The target is a tetratricopeptide repeat protein from Psychrobacter, possibly a single domain of it.

Target sequence: MTLLITSLIRKTTLFLAAATLSVSAMASDFNQVQREANQGNAIAQAMFGVMYDLSKGVPQDYTKAAVWYEKAANQGLAKSQYNLGVMYANGEGVRQNTATAKEWFGKACDNGNQGGCDTYRKLNQR

Starting binder: DPFAHLSPGERAAVVKAGRKELQVLASWADLLRDYYAQHGPEGLEEDLEALRRARRATEETIRRVQ

Every structure and outcome described here is a computational prediction, not a measurement.

## Design 1

Binder K20 forms salt bridges with target D53 and E92 and rests against V86. What does K20R do?

Result: It gives a better predicted binder, which becomes the parent sequence. Arginine keeps the same partners, but its broad guanidinium group may span the acidic pair more easily.

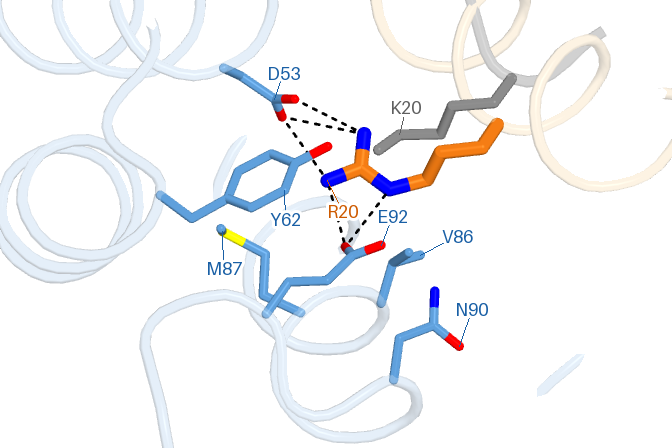
K20R near target D53, V86 and E92, with the old side chain gray, the new one orange and target residues blue. In every panel, a dashed line is a polar contact in that particular model; the text follows the consensus of the predictions, so the two can differ.

## Design 2

Binder R20 pairs with target D53 and E92, Y35 lies against target V33, I43 and M47, and Q38 hydrogen-bonds to target N41. How does R20H+Y35K+Q38N fare?

Result: The predicted loss is large, with no reliable binding pose. Histidine is short and mostly uncharged, while lysine brings charge to a hydrophobic patch; either could contribute, as could the shorter N38.

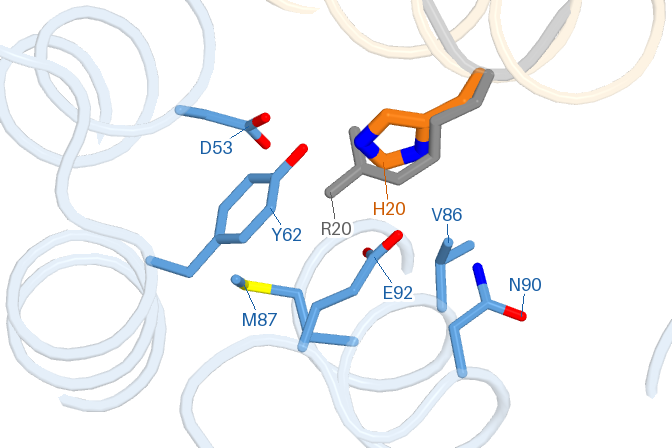
R20H overlaid on the parent's pose, near target D53 and E92.

## Design 3

Binder L31 contacts target A46, M47 and K79, while binder G18 and A54 have no steady partners. What follows from G18A+L31S+A54S?

Result: It underperforms in silico, and the binder shifts. S31 only grazes target I43, A46 and M47, S54 brushes target K56, and A18 makes no lasting contact. Lost hydrophobic bulk at 31 is the likeliest cause.

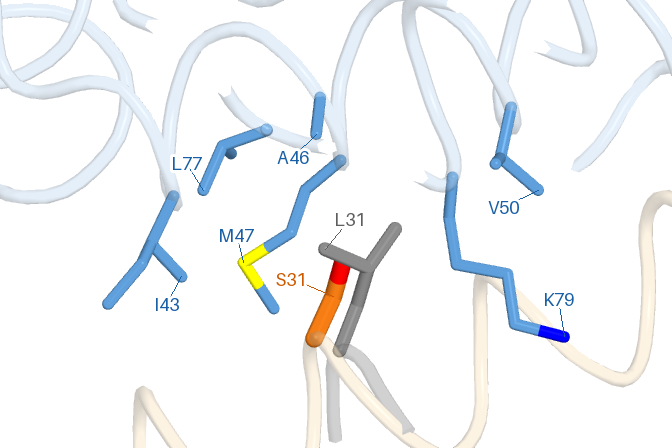
L31S among target I43, A46, M47 and K79.

## Design 4

Binder L31 meets target A46, M47 and K79 from within the binder's first helix. What about L31P alone?

Result: This is expected to hurt badly, and no convincing complex emerges. Proline lacks a backbone hydrogen-bond donor, so it probably distorts the helix as well as removing leucine's reach.

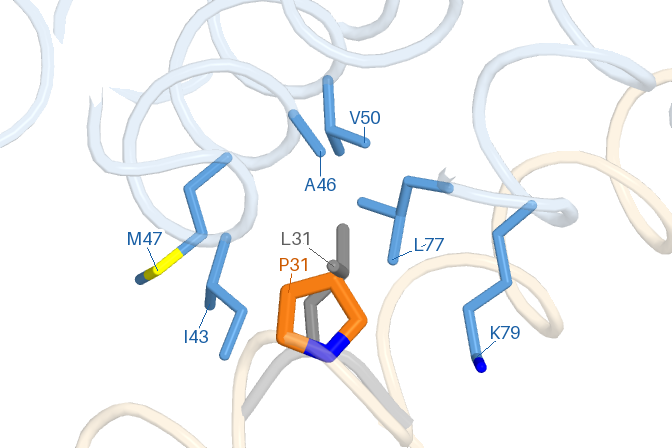
L31P overlaid on the parent's pose, near target A46, M47 and K79.

## Design 5

Binder V14 has no steady partner, L32 grazes target M47, and Y35 covers target V33, I43 and M47. What is the effect of V14I+L32Q+Y35H?

Result: It is a far poorer predicted binder. Contacts at 14 and 32 are unchanged, but H35 retains only target M47, and binder Q38 loses its hydrogen bond to target N41. The smaller, more polar ring may cover this patch poorly.

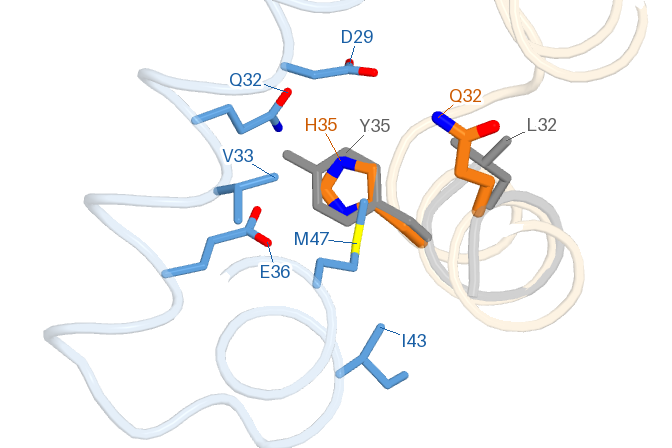
Y35H and L32Q near target V33, I43 and M47.

## Design 6

Binder L6 sits in a loop without steady target contact. How does L6F compare?

Result: Predicted binding is about the same, so the parent sequence stays. Despite small contact differences elsewhere, F6 finds no lasting partner either, which probably leaves its extra bulk unused.

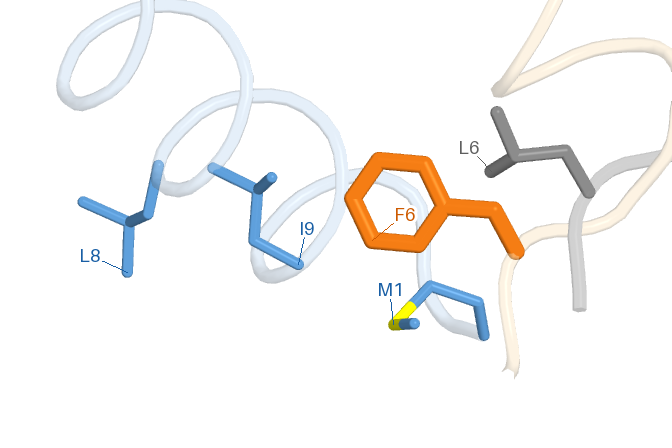
L6F with target M1, L8 and I9.

## Design 7

Binder W28 touches target M26, M47, V50, M51 and K56; binder L31 touches target A46, M47 and K79; and binder D34 meets target I43. What does W28Y+L31F+D34E do?

Result: It outperforms in silico and becomes the parent sequence. Y28 contacts target V23, M47 and V50, F31 spreads across target I43, A46, V50, L77 and K79, and E34 stays on target I43. Binder S27 and D30 also engage target K79. Phenylalanine may fill the hydrophobic surface better, though no change is tested alone.

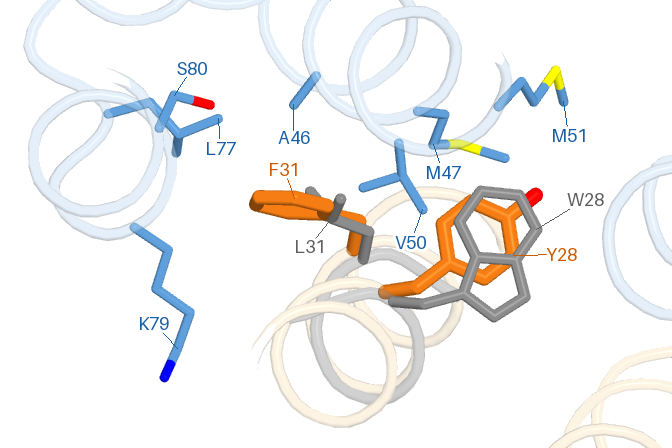
L31F and W28Y near target A46, M47, V50, L77 and K79.

## Design 8

Binder Y35 lies against target V33, E36, I43 and M47. What happens when Y35F removes its hydroxyl?

Result: There is no clear predicted change, and the parent sequence stays. The pose shifts, but F35 keeps those neighbors and adds target Q32. The ring appears to matter more than the hydroxyl in this parent.

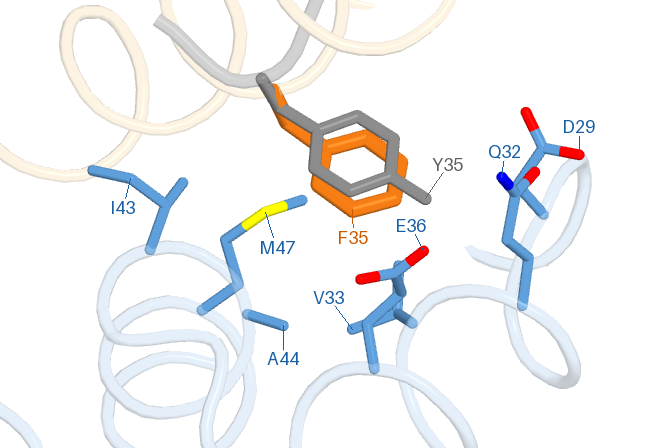
Y35F near target Q32, V33, E36, I43 and M47.

## Design 9

Binder H39 hydrogen-bonds to target E36. What does H39R do?

Result: It performs about equally in silico and is not kept. R39 forms a salt bridge with target E36, but binder Q38 loses its bond to target N41. Gains and losses around the interface may cancel.

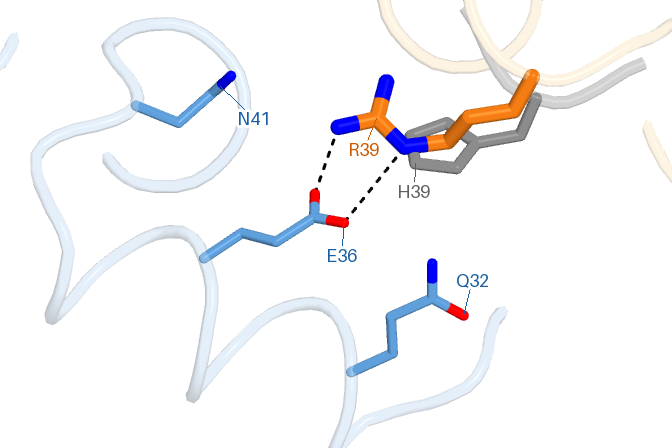
H39R near target Q32, E36 and N41.

## Design 10

Binder L32 grazes target M47, R53 has no steady partner, and A54 brushes target A19. How does L32V+R53H+A54D fare?

Result: A predicted gain makes this the parent sequence. In a shifted pose, D54 forms a salt bridge with target K56, and binder Y28 reaches target M26. V32 only skims target M26 and M47, and H53 has no lasting contact. The new charge pair is a plausible cause, but it is not isolated.

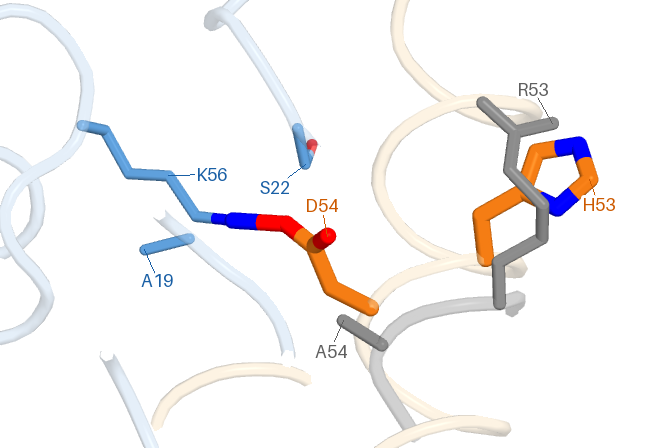
A54D and R53H with target A19, S22 and K56.

## Design 11

Binder V14 has no steady partner. Binder Y35 now hydrogen-bonds to target Q32 and E36 while covering I43 and M47, and binder H39 also bonds to target E36. What follows from V14A+Y35F+H39K?

Result: It is predicted to diminish binding sharply. The pose shifts, F35 keeps broad contact without the hydrogen bonds, K39 only brushes target Q32, and A14 remains unengaged. Since Y35F was tolerated in an earlier parent, losing the polar links at 35 and 39 together may be the problem.

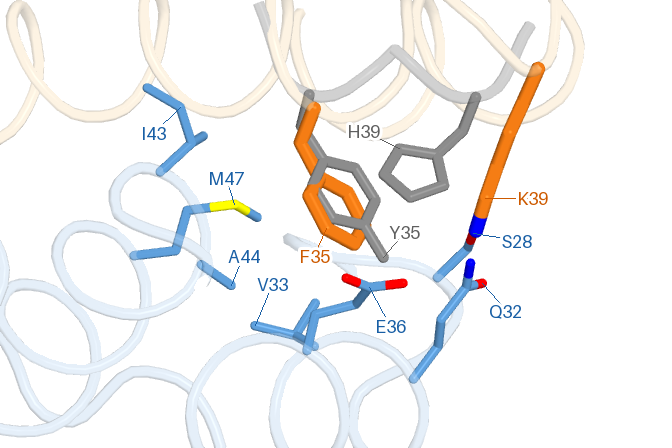
Y35F and H39K near target Q32, E36, I43 and M47.

## Design 12

Binder D47 touches target M26 and A27 and hydrogen-bonds to the A27 and S28 backbone and to S28 itself. What about D47E?

Result: The prediction hardly moves, and D47 is retained. E47 keeps only the contact with target M26, suggesting that those hydrogen bonds contribute little overall.

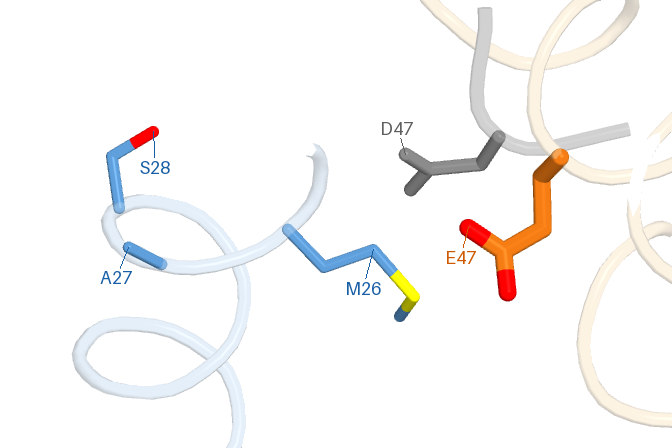
D47E beside target M26, A27 and S28.

## Design 13

Binder A13 has no steady partner, R20 pairs with target D53 and E92, and binder D54 pairs with target K56. What is the effect of A13L+R20L+D54Y?

Result: It underperforms severely in silico, without a dependable pose. Neither leucine nor tyrosine can form those salt bridges, so lost charge pairing is a likely explanation, though the blame cannot be divided.

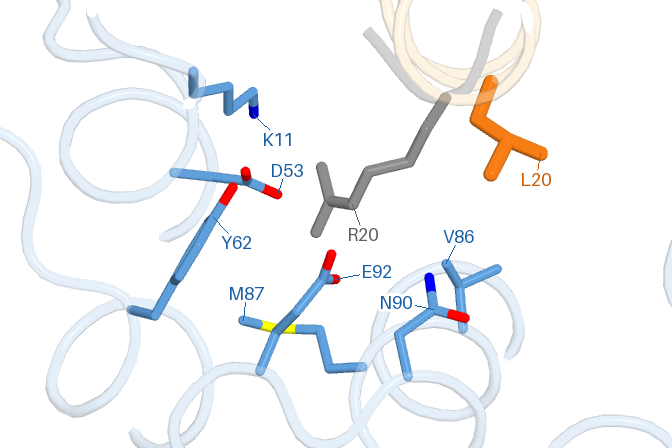
R20L overlaid on the parent's pose, near target D53 and E92.

## Design 14

Binder F3 lies in a loop with no lasting target contact. What does F3H do?

Result: It is expected neither to help nor to hurt, and is not kept. H3 also lacks a steady partner, so this position seems to contribute little.

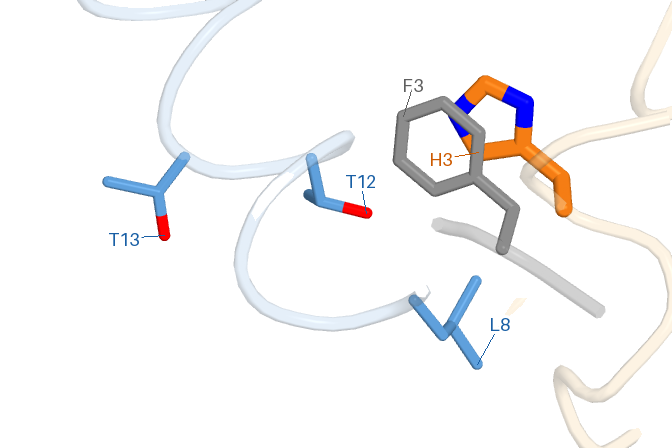
F3H with target L8, T12 and T13.

## Design 15

Binder L25 rests against target L54. How does L25K compare?

Result: It is a much poorer predicted binder, with no trustworthy pose. Lysine probably disrupts the hydrophobic contact and may also be repelled by nearby target K56.

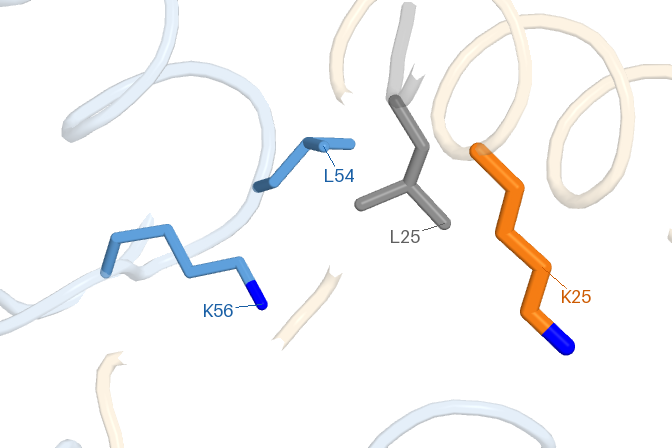
L25K overlaid on the parent's pose, near target L54 and K56.

## Design 16

Binder E21 grazes target L54, which binder L25 also contacts, and binder Y28 covers target M26, M47 and V50. What follows from E21I+L25Y+Y28L?

Result: The combination is expected to hurt, and the parent sequence stays. The binder shifts, with I21 against target L54, Y25 against target L54 and K56, and L28 against target V50 and K56. Losing target M26 and M47 at position 28 may outweigh the added contacts.

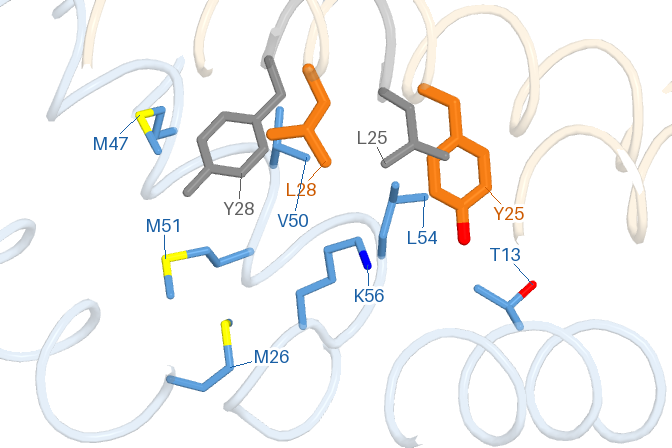
Y28L and L25Y near target M26, M47, V50, L54 and K56.

## What this target favors

Design 10 is the best overall, carrying K20R+W28Y+L31F+L32V+D34E+R53H+A54D. It is a far better predicted binder than the start, with a confidently modelled interface.

Final binder: DPFAHLSPGERAAVVKAGRRELQVLASYADFVREYYAQHGPEGLEEDLEALRHDRRATEETIRRVQ

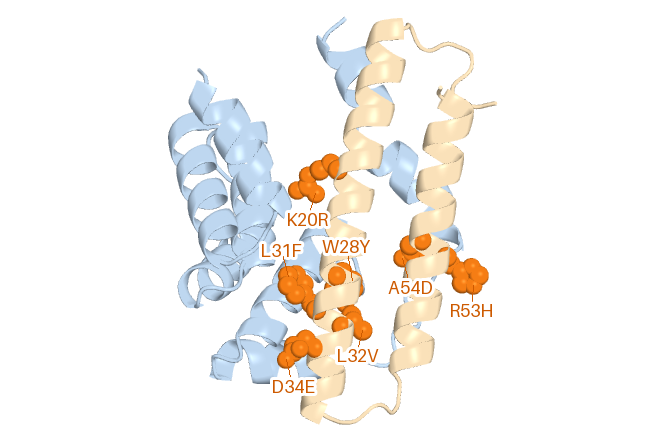
The final complex, with the target pale blue, the binder pale orange and side chains that differ from the start as orange spheres.

The predictions favor a hydrophobic face on the binder's first helix. Binder V24 and L25 cover target L54, while aromatic rings at binder 28, 31 and 35 spread over target M26, I43, A46, M47, V50 and L77. Tyrosine at 28 and phenylalanine at 31 are supported only as part of a combined change.

Around that face, they favor complementary polar groups. Arginine at binder 20, facing target D53 and E92, is the only gain shown by a change made alone. In the final model, binder D54 pairs with target K56 and binder D30 with target K79, while binder S27, Q38 and H39 hydrogen-bond to target N83, N41 and E36, respectively. Changes at binder 3, 6 and 47 make little predicted difference.

The clearest things to avoid are proline at binder 31 and lysine at 25. Combined changes also argue, less directly, against losing the positive charge at 20, putting serine at 31, giving up the ring at 28, placing lysine or histidine at 35, or removing both binder links to target E36 together.